# Substitutions in an antibody Fv modelled against an HMA domain-containing protein

The target was an HMA domain-containing protein from Chloroflexota.

Target sequence: MTRKTYIISDMHCSSCVMRLEALEDSLPGVQRVSASYQKQTLQVDFDEQTLSEEQFLAAVEQLGYHPQQK

Starting Fv, numbered sequentially along its heavy (HC) and light (LC) chains: VH: QVQLQESGPGLVKPSETLSLTCSVSGGSISKAAYTWIRQPPGKGLEWVGYIFSTGNTDYNPSLKSRITISVAPSKNHFSLELTSMTAADTAVYYCARPESWGLMYFEYWGQGTLVTVSS VL: DIVMTQSPVSLPVTPGEPASISCNSSQSLLHSDGKNYLDWYLQKPGQSPKLMIYLASNRAFGVPDRFSGSGSGTDFTLKISRVEAEDVGVYYCMQNLFDPHTFGPGTRVDIK

A model of the two together, with the target as the first chain:
Amino acid sequence: MTRKTYIISDMHCSSCVMRLEALEDSLPGVQRVSASYQKQTLQVDFDEQTLSEEQFLAAVEQLGYHPQQK
Amino acid sequence: QVQLQESGPGLVKPSETLSLTCSVSGGSISKAAYTWIRQPPGKGLEWVGYIFSTGNTDYNPSLKSRITISVAPSKNHFSLELTSMTAADTAVYYCARPESWGLMYFEYWGQGTLVTVSS
Amino acid sequence: DIVMTQSPVSLPVTPGEPASISCNSSQSLLHSDGKNYLDWYLQKPGQSPKLMIYLASNRAFGVPDRFSGSGSGTDFTLKISRVEAEDVGVYYCMQNLFDPHTFGPGTRVDIK
């Protein structure tokens, strides 16, 4: 189980947080997604055997957000 | 089916703190934005703020210094505290939530409770 | 804050005739996911608001097909193809793309 934190500077509201955190239910291999638009951070706990970091970041981008490495 | 009901005092004195509770029935507190919206008599709707089931909150900036929204999952409640009440805070207060996580359009509303601020 | 405006302020209607309500936002509500984060609520006299249209054009559960929503970006329309007496009330648009979430001032629909 791996924990990563990303900067999402275009996450500007509570609706953004809700859309991003919903990845917890839609992506196999994700255990937890926690977002803060106040800090502009997205933290993910995921199983690397089930989901790659690249696949997670692609899902974030499909929601219209642009994650950057911290 | 999820049902919401507001409870609390209908009358609050100026400068005092309003405390409201929204009871959730027909399901447990789940992943969603649990929301307060208010409406002054004869006027439009104003978003007050949310709490996510994880405890994260987001407040209307015009009120944020006076608001606390909290959730008690074991009691199936969420609540609003609004300090330093004035006549401008007289309103019907609604609790609301969307159908599911990731949504921000409100399928479920309480019946609303009128709170009057009077001396 | 995103300013929402609505027109007309008041709309007297004759039953059986069409009605049209406009909503405008001070910024585009079209997100990069291709969705417009604009909803419509009806508040009947003495009642809580009820969701009518979500994401600009989708009817909420149980909403009759005489209600339709359209528009994109900053300009949105709610149409009622044939108004019925039960459609009386105040219609609010709301945006939920930006915080704080903001409502339009409302359009009152009354029978003439």

All structures were computed, and every effect on binding was judged from a model's assessment of the interface rather than measured.

## Step 1

For HC Phe52→Asp, the prediction was that binding stayed about level. In the parent (the best design so far), this CDR-H2 ring lay against target Ser14, Val17 and Met18. Aspartate gave up that packing and brought a negative charge near target Glu21. That both changes were tolerated suggested the ring contributed little. The parent was retained.

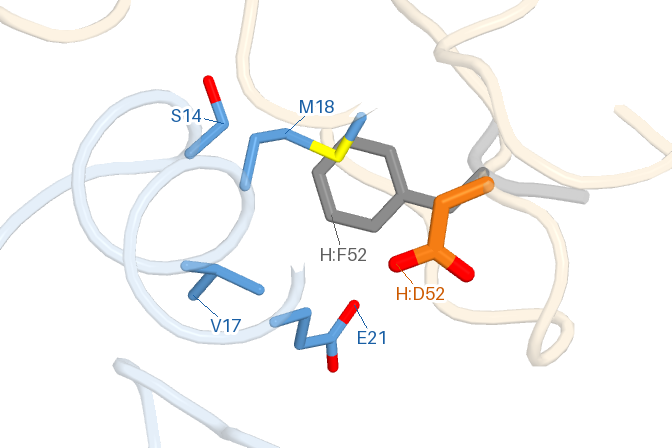
HC Phe52→Asp, with the old side chain in gray, the new one in orange and target Ser14, Val17, Met18 and Glu21 in blue. In every panel, a dashed line is a polar contact in that particular model; the text goes by what most predictions agree on, which may be fewer bonds.

## Step 2

With HC Thr57→Val + LC Tyr37→Trp + LC Asn96→Tyr + LC Phe98→Gly, predicted affinity roughly held. LC Trp37 kept the contact with target Arg19 and added target Ser15, to which the LC Tyr96 backbone hydrogen-bonded. LC Asp33 also gained a salt bridge to target Arg19. However, LC Gly98 lost the packing on target His12, and LC His31 lost its bond to the target Leu63 backbone. HC position 57 made no lasting contact in either form. Gains and losses may have cancelled, and none of the substitutions was kept.

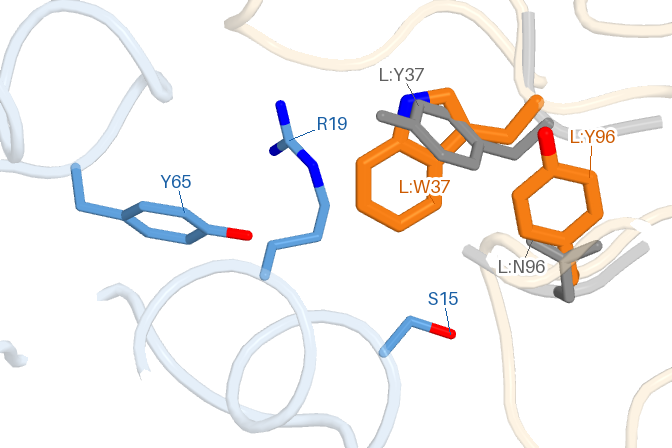
LC Tyr37→Trp and LC Asn96→Tyr with target Ser15, Arg19 and Tyr65.

## Step 3

The variant HC Phe52→Asn + LC Ser32→Asp + LC Asn96→Leu + LC Leu97→Phe was predicted to bind less tightly than the parent and was discarded. It removed the HC Phe52 ring and replaced LC Ser32, which had hydrogen-bonded to the target Gly64 backbone. The two CDR-L3 residues had only grazed the target. The variant could not be placed reliably, so the cause remained unresolved.

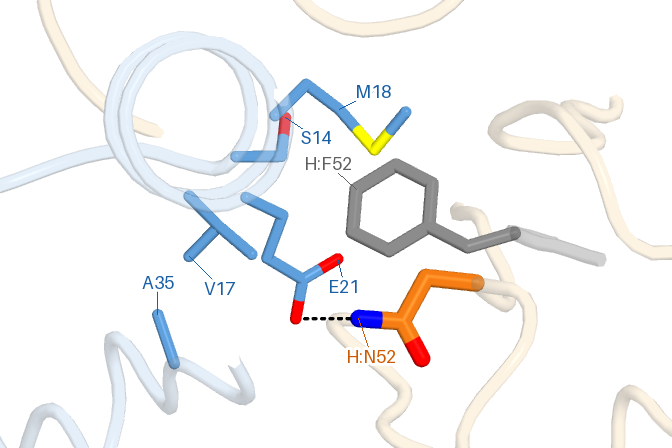
HC Phe52→Asn with target Ser14, Val17, Met18, Glu21 and Ala35.

## Step 4

LC Leu97→Arg + LC Phe98→Leu was judged a loss for predicted binding and was not adopted. In the parent, LC Phe98 rested on target His12, while LC Leu97 lay at the fringe of target His12, Cys13 and Arg19. A new arginine might have been repelled by target Arg19, but no dependable model of the complex emerged to support this.

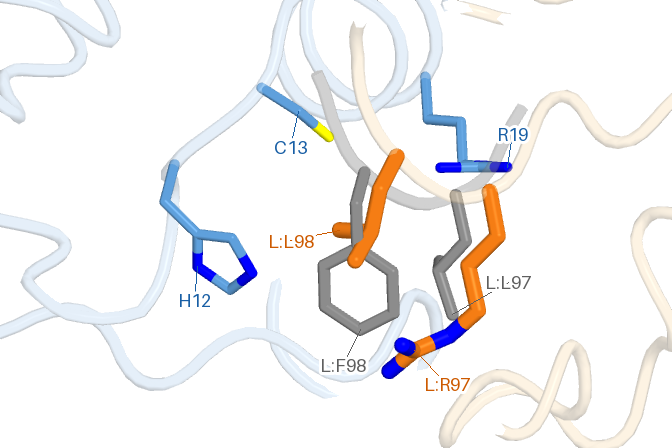
LC Leu97→Arg and LC Phe98→Leu with target His12, Cys13 and Arg19.

## Step 5

The call for HC Met104→Ser was that predicted binding was essentially flat. The CDR-H3 methionine had packed against target Met18, whereas the short serine scarcely reached target Ser15, Met18 and Arg19. The flexible methionine therefore seemed to add little at this site. The parent stood.

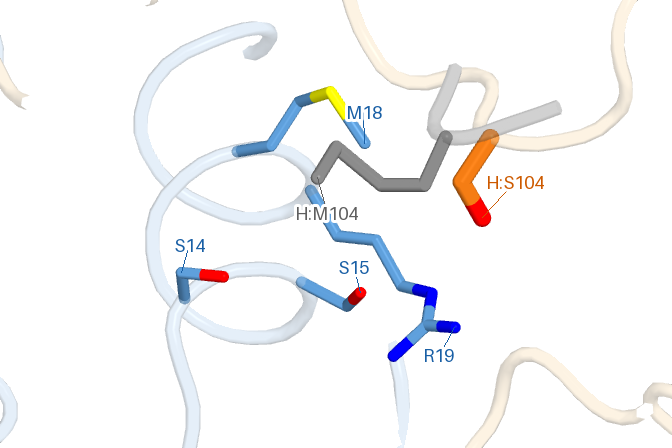
HC Met104→Ser with target Ser14, Ser15, Met18 and Arg19.

## Step 6

As a result of HC Asn56→Gly + HC Asp58→Glu + LC His31→Phe + LC Leu97→Ile, predicted affinity decreased, and the parent was kept. HC Asp58 had hydrogen-bonded to target Ser14, and LC His31 had bonded to the target Leu63 backbone while leaning on target Tyr65. The other two residues were peripheral. A phenylalanine side chain cannot replace the histidine's bond, and glutamate may have been too long, although the variant's placement was too uncertain to confirm either explanation.

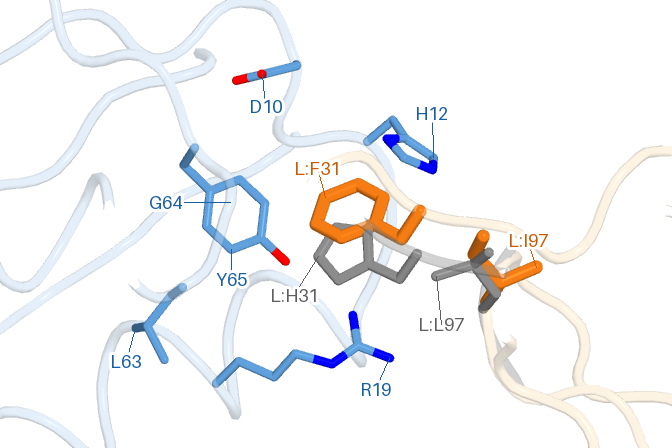
LC His31→Phe and LC Leu97→Ile with target Asp10, His12, Arg19, Leu63, Gly64 and Tyr65.

## Step 7

The complex with the HC Phe52→Asn + LC Ser32→Gly variant was predicted to be tighter than that of the parent, and both substitutions were carried forward. The contacts did not explain the gain: HC Asn52 only brushed target Met18, where the ring had packed, and LC Gly32 gave up the hydrogen bond to the target Gly64 backbone. The same asparagine had been part of the unfavorable set in step 3, which illustrated how little a combined result says about any one member.

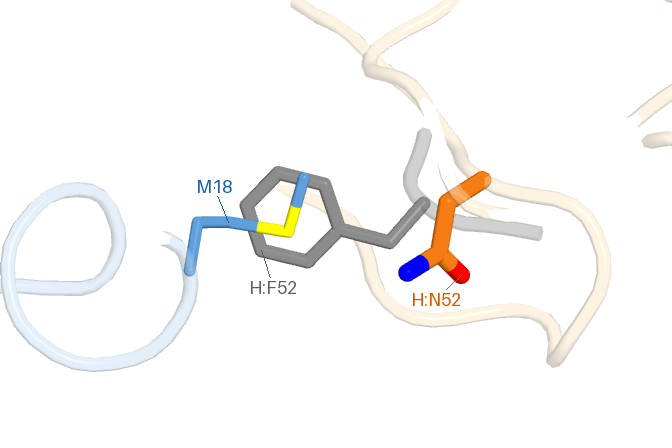
HC Phe52→Asn with target Met18, the old binder superimposed on the new pose.

## Step 8

HC Asp58→Lys + LC Asp33→Asn + LC Tyr37→Leu + LC Leu97→Thr counted as a large loss for predicted binding and was rejected. It reversed the charge of HC Asp58, a hydrogen-bond partner of target Ser14. It also replaced LC Asp33 and LC Tyr37, which had rested on target Leu63 and Arg19 respectively, and the marginal LC Leu97. Disturbing several contacts together plausibly caused the decline, but no trustworthy binding mode was obtained.

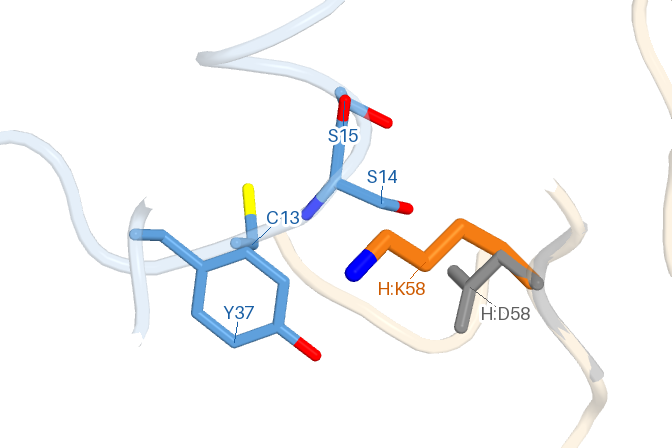
HC Asp58→Lys with target Cys13, Ser14, Ser15 and Tyr37, the variant superimposed on the parent's pose.

## Step 9

For LC Asp99→Pro, the computed verdict was little change in binding. Proline preserved the CDR-L3 packing on target Cys13 but lacked the aspartate's hydrogen bonds to target Ser14 and Ser15. Elsewhere, HC Tyr50 gained contact with target Ser14 and LC Phe98 with target Cys13, while HC Trp101 lost contact with target Asp25 and LC His31 with target Gly64. The aspartate's bonds thus appeared dispensable. The parent was unchanged.

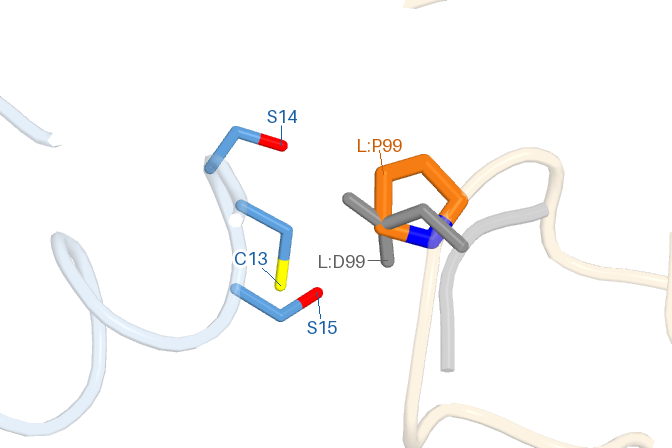
LC Asp99→Pro with target Cys13, Ser14 and Ser15.

## Step 10

As a result of HC Met104→Phe, predicted affinity increased, and the variant became the parent. Methionine had by now touched target Ser15 and Met18, and phenylalanine extended this coverage to target Arg19. New hydrogen bonds joined HC Tyr50 to the target Ser15 backbone and LC Asn96 to target Arg19. Meanwhile, HC Asp58 and LC Asp99 each lost a bond to target Ser14, and HC Trp101 lost its packing on target Met18. Since serine and methionine had performed alike, the benefit probably came from a broad, rigid ring covering the helix face as neither could.

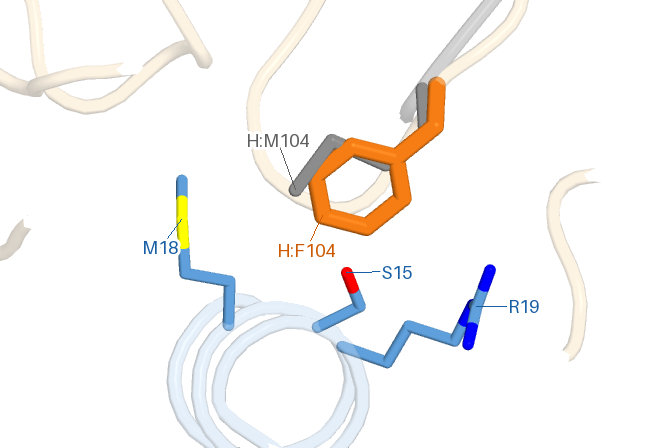
HC Met104→Phe with target Ser15, Met18 and Arg19.

## Step 11

The variant HC Asn56→Ile + HC Trp101→Gln + LC Asn96→Asp + LC Asp99→Pro was predicted to bind more tightly than the parent, and all four substitutions were adopted. HC Ile56 packed against target Met18, whereas the asparagine had merely skirted target Glu21. HC Trp101 had lain across target Glu21, Ala22, Glu24 and Asp25. Glutamine still packed on target Ala22 and Asp25 and also hydrogen-bonded to target Glu24 and Asp25, plausibly a better match for this acidic patch.

LC Asp96 kept a backbone hydrogen bond to target Arg19 but lost the asparagine's additional bond. LC Pro99 exchanged hydrogen bonding for packing on target Ser15 while staying against target Cys13. In addition, the LC Leu97 backbone bonded to target Arg19, and HC Tyr50 and HC Asp58 gained contacts with target Ser14. No single substitution could be credited, and the proline alone had been neutral in step 9.

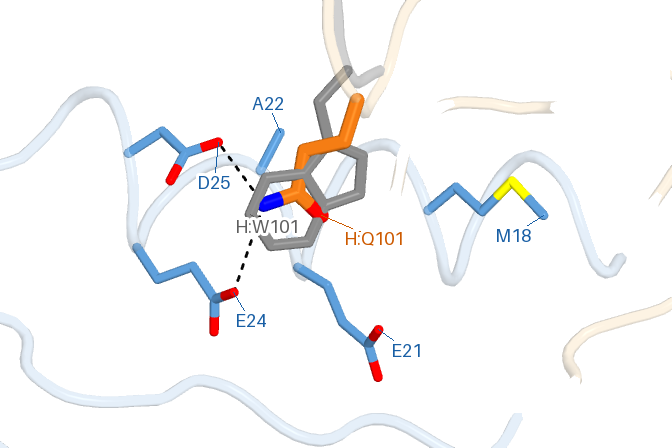
HC Trp101→Gln with target Met18, Glu21, Ala22, Glu24 and Asp25.

## Step 12

HC Phe104→Leu + LC Pro99→Asp was rated a major setback for predicted binding and was dropped. HC Leu104 reached target Ser15 but no longer packed on target Met18 or Arg19, while LC Asp99 regained a hydrogen bond to target Ser15. HC Ile56 also lost its contact with target Met18, and HC Gln101 its bond to target Asp25. Aspartate and proline had been interchangeable in an earlier parent, making the missing ring the likelier cause.

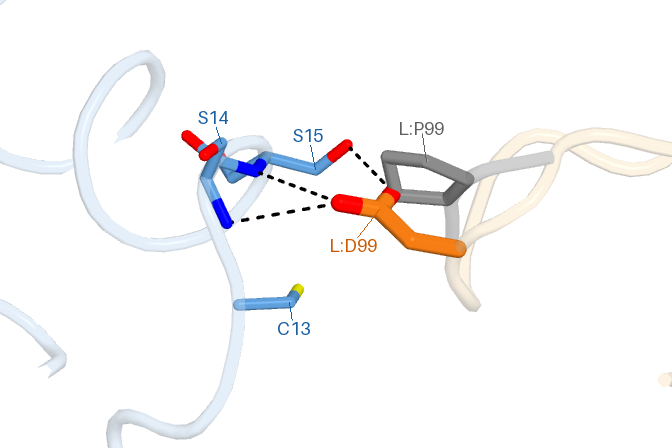
LC Pro99→Asp with target Cys13, Ser14 and Ser15.

## Step 13

The prediction for HC Phe104→Val + LC Asp33→Ser was that binding fell sharply, so the parent remained. LC Ser33 preserved the contact with target Leu63, but the short HC Val104 hardly reached target Ser15 and Met18 and lost target Arg19. LC Pro99 ceased to pack on target Ser15, although HC Ala33 gained contact with target Met18. The pattern again implicated the loss of the ring, without isolating it.

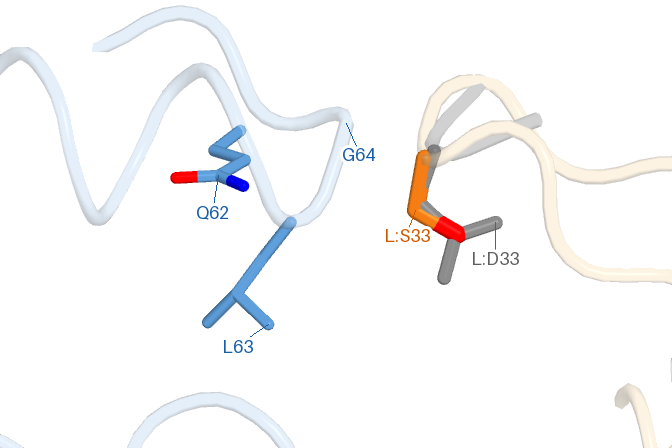
LC Asp33→Ser with target Gln62, Leu63 and Gly64.

## Step 14

After HC Thr57→Asn, predicted affinity held approximately steady. Both residues made only glancing contact with target Ser14, so exchanging one small polar side chain for another presumably left the interface undisturbed. The substitution was not carried forward.

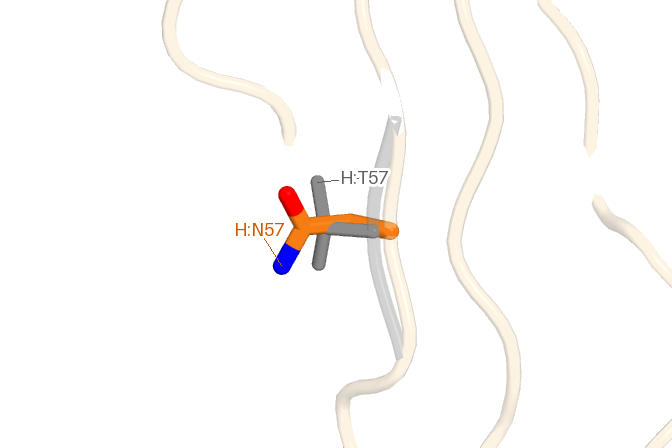
HC Thr57→Asn, with no target residue near enough to be drawn.

## Step 15

The complex formed by HC Lys31→Arg + LC Asp33→Leu + LC Leu97→Phe + LC His101→Arg was predicted to be much weaker than that of the parent, which was retained. HC Arg31 conserved the salt bridge to target Glu24, LC Leu33 packed on target Gln62 instead of Leu63, and LC Phe97 added packing on target Arg19. LC Arg101 still hydrogen-bonded to target Ser15 but placed a positive charge beside target Arg19. HC Tyr50 and HC Asp58 also lost contacts with target Ser14, which gained a bond to the HC Thr57 backbone. Charge repulsion and this rearrangement could both have contributed.

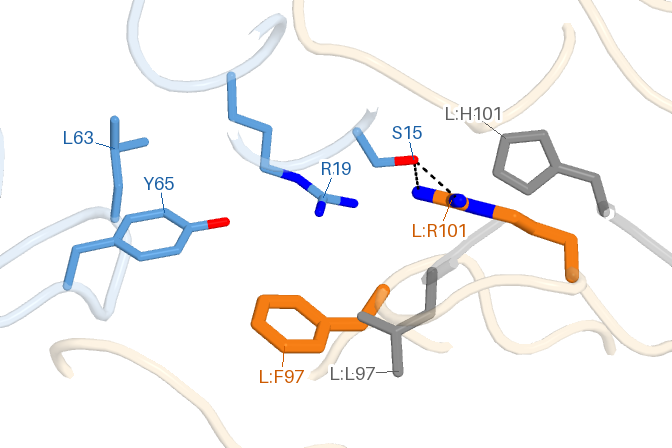
LC Leu97→Phe and LC His101→Arg with target Ser15, Arg19, Leu63 and Tyr65.

## Step 16

HC Ile56→Asn + HC Gln101→Trp + HC Phe104→Leu + LC Gly32→Ser was judged a heavy loss for predicted binding and was set aside. Neither HC Asn56 nor HC Leu104 maintained the packing on target Met18, and the leucine also lost target Arg19. HC Trp101 lay on the acidic patch without the glutamine's hydrogen bonds, and HC Tyr50 and LC Pro99 each lost a contact with target Ser15. A restored bond from LC Ser32 to the target Gly64 backbone and packing of HC Ala33 on target Met18 apparently did not compensate.

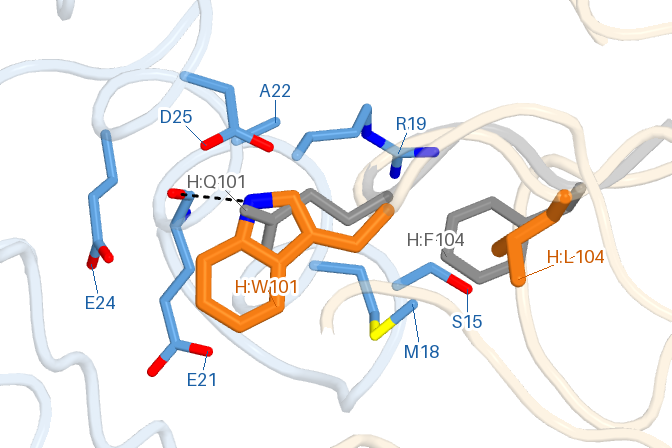
HC Gln101→Trp and HC Phe104→Leu with target Ser15, Met18, Arg19, Glu21, Ala22, Glu24 and Asp25.

## The resulting design and the target's preferences

The best design arose in step 11 and was predicted to bind far better than the starting Fv, with a confidently modelled interface. It carried HC Phe52→Asn + HC Asn56→Ile + HC Trp101→Gln + HC Met104→Phe + LC Ser32→Gly + LC Asn96→Asp + LC Asp99→Pro.

Final sequence: VH: QVQLQESGPGLVKPSETLSLTCSVSGGSISKAAYTWIRQPPGKGLEWVGYINSTGITDYNPSLKSRITISVAPSKNHFSLELTSMTAADTAVYYCARPESQGLFYFEYWGQGTLVTVSS VL: DIVMTQSPVSLPVTPGEPASISCNSSQSLLHGDGKNYLDWYLQKPGQSPKLMIYLASNRAFGVPDRFSGSGSGTDFTLKISRVEAEDVGVYYCMQDLFPPHTFGPGTRVDIK

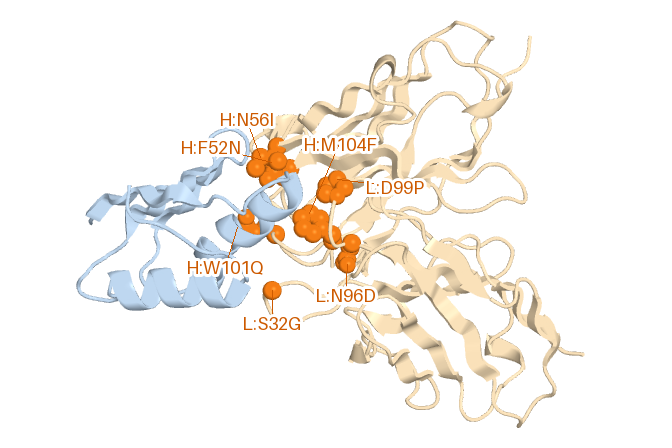
The whole final complex, with the target in pale blue, the binder in pale orange and side chains that differ from the start as orange spheres.

The predictions most clearly favored an aromatic ring at HC position 104, spanning target Ser15, Met18 and Arg19. Support for the other substitutions came only from combinations. These placed a hydrophobic HC Ile56 and a compact HC Asn52 against target Met18, a hydrogen-bonding HC Gln101 at target Glu24 and Asp25, and LC Pro99 on target Cys13 and Ser15.

Around this core, the favored design had polar partners for target Ser14 and Ser15 in HC Tyr50, HC Asp58 and LC His101, and a positive charge for target Glu24 in HC Lys31. Target Arg19 was held by the LC Tyr37 ring and the backbones of LC Asp96 and LC Leu97, while LC His31 and LC Asp33 engaged target Leu63.

Every set that altered HC Asp58, LC Asp33 or LC Leu97 lowered predicted binding, although none of these positions was varied alone. With the same reservation, the predictions favored avoiding added positive charge near target Arg19 and, above all, avoiding a smaller aliphatic side chain in place of HC Phe104.